Side-chain replacements in a nanobody against an S24 family peptidase

The surface covered by the binder was a patch of beta strands and bordering loops on the S24 family peptidase of Ileibacterium valens, with aromatic and aliphatic side chains among polar and charged ones. The binder was a 121-residue nanobody, numbered here sequentially rather than by an antibody scheme. All structures and binding effects below were computed, and none was measured.

Target sequence: MTAKMEDFIKTAVSDQADFAFTLSEPYFEPMLKVGDTVAFKNAKDIEVGEYGIFLIEGKPVLRQKGNGVIRSMNPDVPDHPIDENVICVGKLLGKLYKSPEELLQ

Starting binder: QVQLQESGGGLVQAGGSLRLSCAASGRISNVIAMGWYRQAPGKERELVATITNLGNTIYADSVRGRFTIARDNAKNTVYLQMNSLNPEDTAVYYCNALSARGLDGMKMDYWGQGTQVTVSS

Structure prediction before any mutation:
């Protein structure tokens, strides 16, 4: 399933986004669900506590930055050390929504 | 939807240098990282180097200090400068692009057809 950026409600998140993608795998549950579209800003690094896209040996993962580690959103997955094989690609800005109902809780 | 055009491979003697190029075209606004992988006969494809749009890089341990990846964002072209080549570097080198802006998911690995690098002793 392919969506275009203009299919989403314009927000501060969508206006700041450098890239986005719609999740096709459940690997980021419970925080993010298959079908959610998440937006990112390009970044060389992010602050501790923030979430981002990192490459681990070239493979993209969505992780939270910790002190010297990146953490999976799944608490059963162990922390991965930040070393020469890990680079930051982008900072998570938030979810994108297709309707005002989705945006409002 | 991303096309990758590789060039620069060939035959070189040990201790020599080569420069590989890979130009991306098509939906290039979706490309967030580019890089090089290689595969020698009988071995699995392995990462050589990756560079993001902002210039963050990863190198395999076996090439660190000898190879340099660089990106010309205006041309969506990445280069791999390979110095101090040895026979263990002999492989088919593949350009890779990671795309996210297609919004179908974060799995858009696009690959070139590969270019042979052969290092003679």
């Amino acid at each position: 399933m392919t969506a275009k950026m203009e299919d989403f409600i314009k927000t501060a998140v969508s206006d700041q986004a450098d890239f986005a993608f719609t999740l096709s795998e459940p690997y980021f549950e419970p925080m993010l669900k298959v079908g959610d579209t998440v937006a990112f800003k390009n970044a060389k690094d992010i602050e501790v506590g923030e979430y981002g896209i990192f490459l681990i040996e070239g493979k993209p993962v969505l992780r939270q930055k910790g002190n010297g580690v990146i953490r999976s959103m799944n608490p059963d997955v162990p922390d991965h050390p930040i070393d020469e094989n890990v680079i930051c690609v982008g900072k998570l800005l938030g979810k994108l929504y297709k309707s005002p109902e989705e945006l409002l809780q | 939807q991303v096309q990758l055009q590789e060039s620069g491979g060939g035959l070189v003697q040990a201790g020599g240098s080569l420069r590989l190029s890979c130009a991306a075209s098509g939906r290039i606004s979706n490309v967030i990282a580019m890089g090089w992988y290689r595969q020698a006969p009988g071995k699995e494809r392995e990462l050589v180097a990756t560079i993001t749009n902002l210039g963050n890089t990863i190198y395999a341990d076996s090439v660190r200090g000898r190879f340099t990846i660089a990106r010309d964002n205006a041309k969506n072209t990445v280069y791999l400068q390979m110095n101090s080549l040895n026979p263990e570097d002999t492989a088919v080198y593949y350009c890779n692009a990671l795309s996210a802006r297609g919004l179908d998911g974060m799995k858009m690995d696009y690959w070139g057809q590969g270019t042979q690098v052969t290092v003679s002793s």

In the starting model, the binder's CDR2 loop lay against target N42 to K44 and N85 to C88. CDR1 touched target F19 and V89, CDR3 covered a patch including F19, F21, L55 and P60, and the framework reached E57 and E84.

The first mutant carried N53→R and A100→P, and its predicted binding rose sharply. Binder position 53 only grazed target N42 before and after. The alanine had rested on target F19 and F21, while the proline kept F21. Proline may have stiffened CDR3 in a useful shape, but the contacts did not explain the gain or assign it to either replacement. This became the running best.

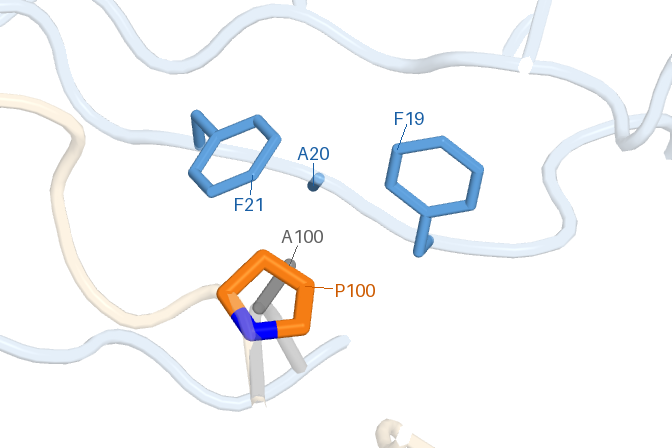
Binder A100→P beside target F19, A20 and F21, with the old side chain gray, the new one orange and target residues blue. Each close-up shows one of several predicted models, with close polar atoms joined by dashes; the discussion ignores those that don't recur across predictions.

I read the prediction for S29→T, P100→K and L103→A as a heavy loss for binding. Binder P100 and L103 had both leaned on target F21, and the mutant could not be placed reliably. A charge and a shortened side chain may have stripped that ring of nonpolar cover, though neither was tested alone. The mutant was dropped.

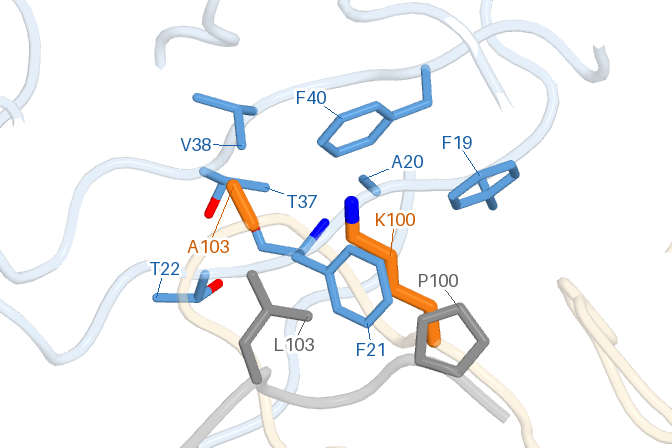
Binder L103→A and P100→K, overlaid on the earlier pose, near target F19, F21 and T22.

The computed outcome for P100→W, R101→T and D104→S, against the running best, was a loss. Despite its size, tryptophan only brushed target A20 and F21, and T101 remained marginal. Serine gave up the aspartate's hydrogen bond to target S24, along with its unfavorable closeness to E25. Binder L103 gained contacts with target A3 and T22, apparently too little to compensate, and nothing was kept.

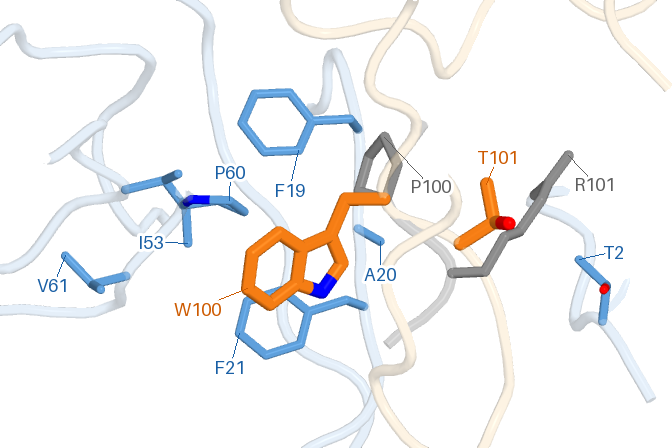
Binder P100→W and R101→T near target T2, F19, A20 and F21.

Given L54→D, the model expected greatly diminished binding. This CDR2 leucine had nestled against target N42, A43 and K44, with a backbone hydrogen bond to K44. With aspartate, no dependable complex emerged. A neighboring lysine might seem to invite an acid, but the site probably valued the leucine's nonpolar shape more. Leucine stayed.

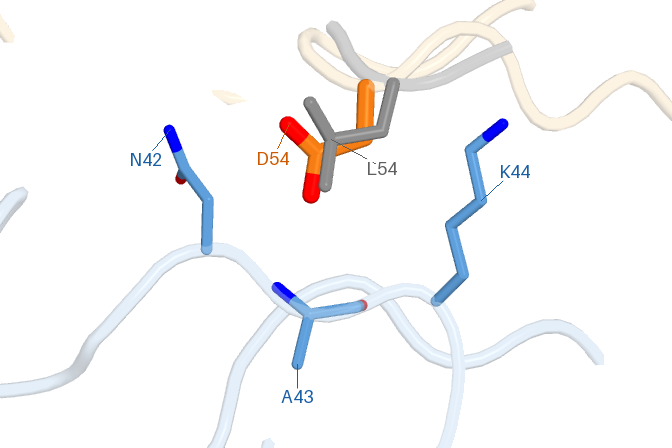
Binder L54→D beside target N42, A43 and K44.

The L54→Q mutant was predicted to bind far less strongly than the running best. Glutamine still lay against target N42, A43 and K44, but the backbone hydrogen bond was gone. I inferred that a polar amide could reach the same neighbors without fitting them as leucine did. It was set aside.

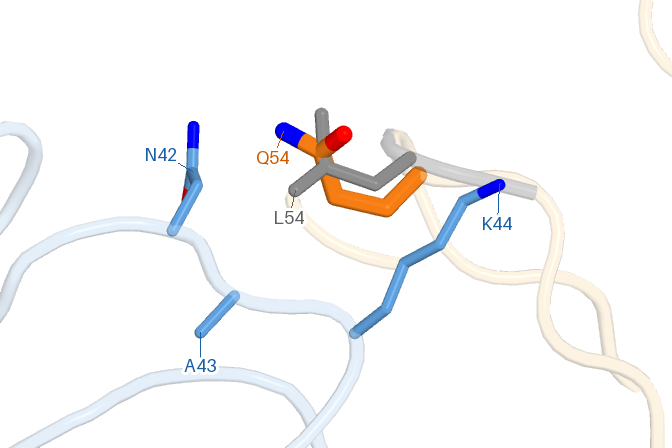
Binder L54→Q beside target N42, A43 and K44.

The binder with T52→M, N56→W and G102→T was expected to bind far less avidly than the running best. It had no trustworthy pose and was discarded. Binder T52 and N56 had both sat against target I87, with N56 hydrogen bonding to the backbone of target K44 and C88. Larger side chains plausibly crowded this spot and broke those bonds, although the CDR3 replacement could also have contributed.

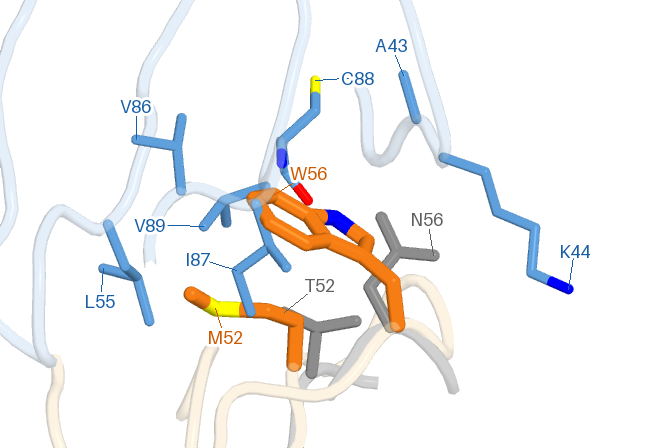
Binder N56→W and T52→M, overlaid on the earlier pose, near target K44, I87 and C88.

With T52→A, predicted binding rose. The threonine had touched target I87, whereas alanine settled against V89, and binder L98 gained contact with target L55. Binder I32 left target V89, and binder N56 lost its bond to the target K44 backbone. A smaller, nonpolar side chain may have let CDR2 seat more comfortably on the hydrophobic strand. A52 entered the running best.

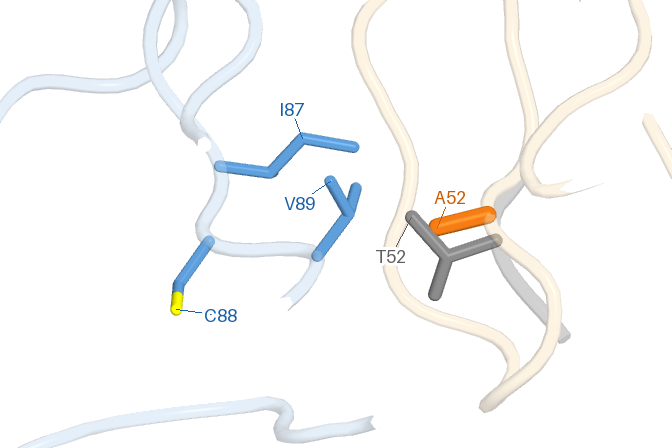
Binder T52→A beside target I87, C88 and V89.

As I saw the prediction, T50→D with L54→N was a large loss for binding. Binder T50 had skimmed target L55 and G58, and the mutant found no convincing placement. An acid beside a target leucine and a polar residue at binder position 54 were both plausible causes. Neither was carried forward.

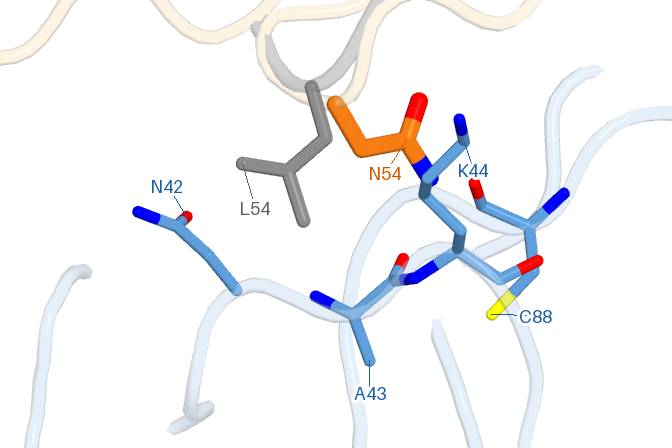
Binder L54→N, overlaid on the earlier pose, near target N42, A43, K44 and C88.

For A52→T and G102→P, the modelled comparison with the running best was a wash. The restored threonine touched target I87 and V89, and the CDR3 proline rested on target M1 and T2. Binder N56 regained its bond to target K44 while binder L54 lost its own. Since alanine had been favored at 52, the proline may have offset the reversal. The running best was unchanged.

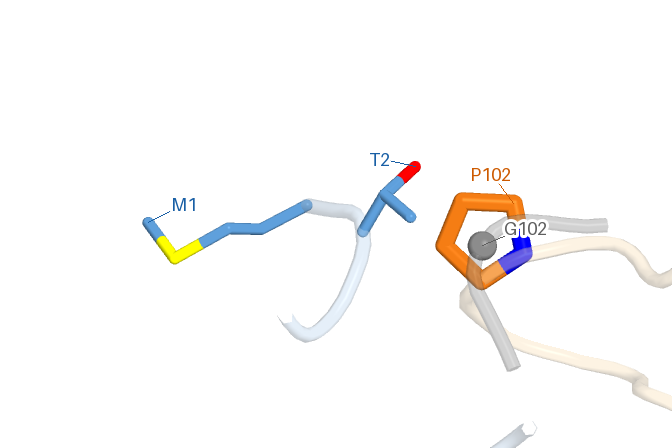
Binder G102→P near target M1 and T2, with the old binder overlaid on the new pose.

Given A33→L, G102→Q and L103→F, the model expected much weaker binding. The CDR1 leucine reached target L55, the phenylalanine lay on target F21 and T22, and the glutamine found no lasting partner. Meanwhile binder L47, A52 and L98 lost their hold on target E57, V89 and L55, respectively. The added bulk seemed to have shifted the binder off its existing seat, and the mutant was dropped.

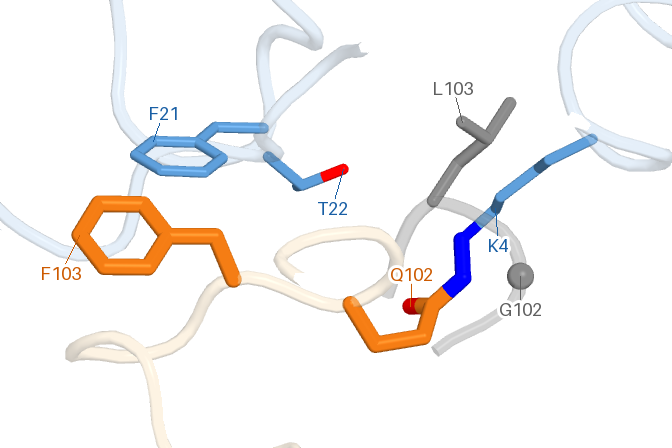
Binder L103→F and G102→Q near target K4, F21 and T22, with the old binder overlaid on the new pose.

With T57→N and P100→V, predicted binding stayed level. Binder position 57 remained at the fringe of target I87. Valine pressed on target F19 and F21, where proline by now only grazed F19 and A20, and binder R53 settled against target N42. Closer packing may have been traded against proline's rigidity. T57 and P100 stayed.

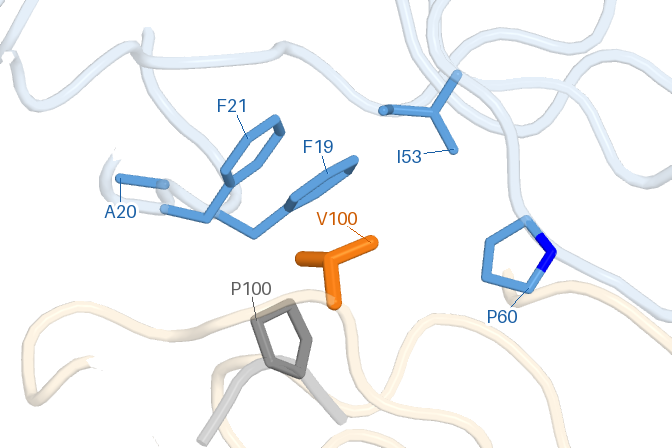
Binder P100→V near target F19, A20 and F21, with the old binder overlaid on the new pose.

The mutant with L54→I and D104→R was computed to bind far less strongly than the running best. Isoleucine kept the contacts with target N42, A43 and K44 but lost the backbone hydrogen bond, while arginine, like aspartate, scarcely met target T22. Branching next to the backbone may have suited position 54 poorly, but the charge reversal could not be excluded. Both were discarded.

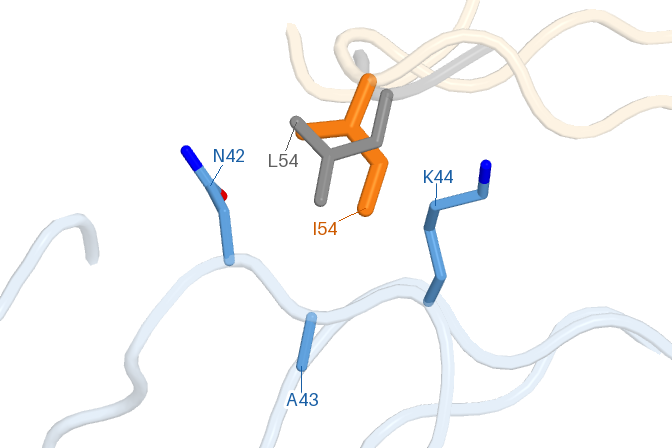
Binder L54→I beside target N42, A43 and K44.

The binder with R101→S, G102→S and K107→F was expected to bind more avidly than the running best. Binder K107 had lacked a stable partner, whereas phenylalanine lay against target F21, I53 and P60, a nonpolar cluster well suited to a ring. Binder S102 hydrogen bonded to the backbone of target M1, S101 stayed peripheral, and binder M106 picked up target V61 and L62. The ring and the new hydrogen bonding were both credible contributors, and all three CDR3 replacements were carried forward.

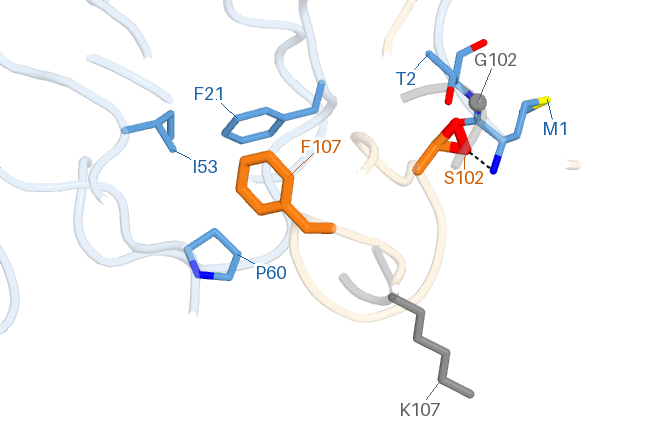
Binder G102→S and K107→F near target M1, F21, I53 and P60, with the old binder overlaid on the new pose.

I read L54→N, this time alone, as a large predicted loss. Asparagine hydrogen bonded to the backbone of target A43 and C88 but gave up packing against N42 and A43. Elsewhere, the salt bridge from binder R64 to target E84 disappeared. The running best already lacked the leucine's backbone bond to target K44, so side-chain fit seemed the better explanation for this position's sensitivity. Leucine was retained.

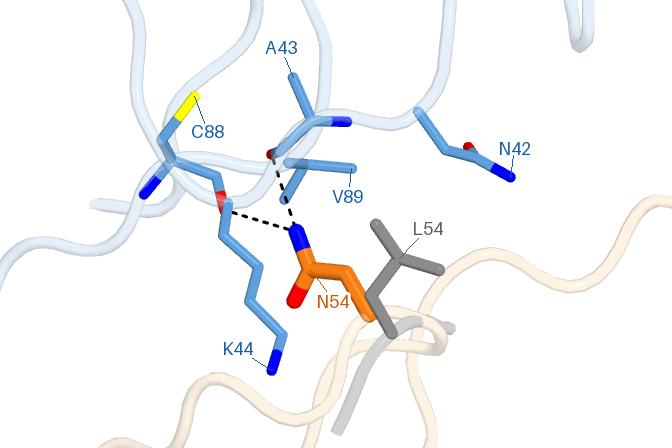
Binder L54→N beside target N42, A43, K44 and C88.

The computed outcome for D104→P and M108→E, against the running best, was a gain. Binder D104 had by then no persistent contact, while proline rested on target T22 and S24, and neighboring binder G105 formed a backbone-to-backbone hydrogen bond with T22. Binder M106 let go of target F21, V61 and L62. Proline may have aligned the loop with the target strand, though an indirect effect of binder E108, which had no steady partner, remained possible. Both joined the running best.

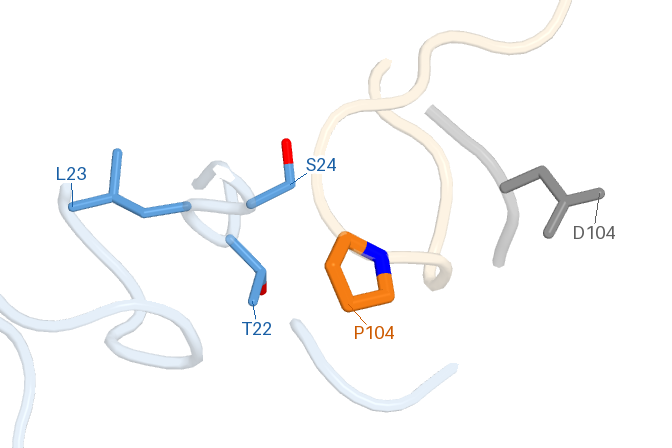
Binder D104→P near target T22, L23 and S24, with the old binder overlaid on the new pose.

Given S102→V and F107→I, the model expected diminished binding. Valine lost the serine's hydrogen bond to target M1, although it touched T2 and A3 and made a backbone bond to T22. Isoleucine kept target I53 and P60 but no longer reached F21. The missing hydroxyl, the missing ring or both could have been responsible, and the mutant was not kept.

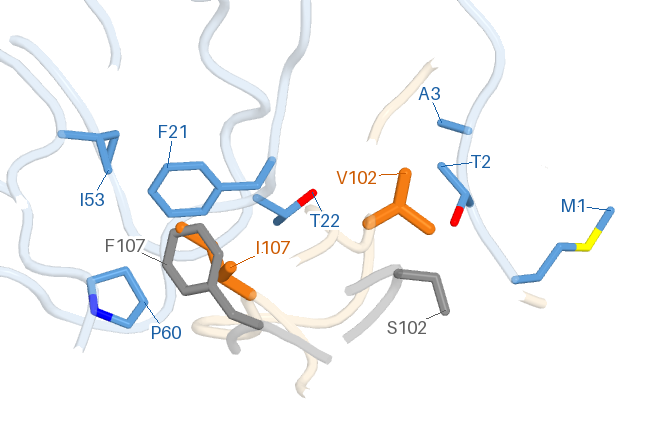
Binder S102→V and F107→I near target M1, T2, F21, I53 and P60.

The best design overall carried T52→A, N53→R, A100→P, R101→S, G102→S, D104→P, K107→F and M108→E. Its interface was modelled with confidence, and its predicted binding was far better than that of the starting binder.

Final binder: QVQLQESGGGLVQAGGSLRLSCAASGRISNVIAMGWYRQAPGKERELVATIARLGNTIYADSVRGRFTIARDNAKNTVYLQMNSLNPEDTAVYYCNALSPSSLPGMFEDYWGQGTQVTVSS

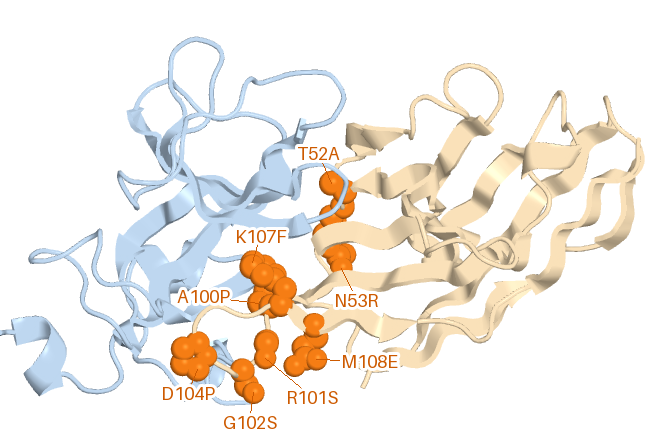
The whole final complex, with the target pale blue, the binder pale orange and side chains that differ from the start as orange spheres.

In CDR2, the predictions favored leucine at binder position 54 against target N42 to K44, and a small alanine at 52 against target V89. These were the preferences established by single replacements. Binder N56, bonded to the target C88 backbone, and binder I58, spread over target L55, E57 and N85 to I87, also carried the interface, though neither was varied alone.

In CDR3, where the evidence came from combined replacements, the predictions favored a compact nonpolar residue at 100 near target F19, serine at 102 by the target's N-terminus, proline at 104 beside target T22, and an aromatic ring at 107 against target F21, I53 and P60. They disfavored polar or acidic residues at binder position 54, even one that added hydrogen bonds, and gave no support to isoleucine there. They also disfavored combinations that put bulky side chains at binder positions 33, 52 or 56, an acid at 50, or lysine or tryptophan at 100.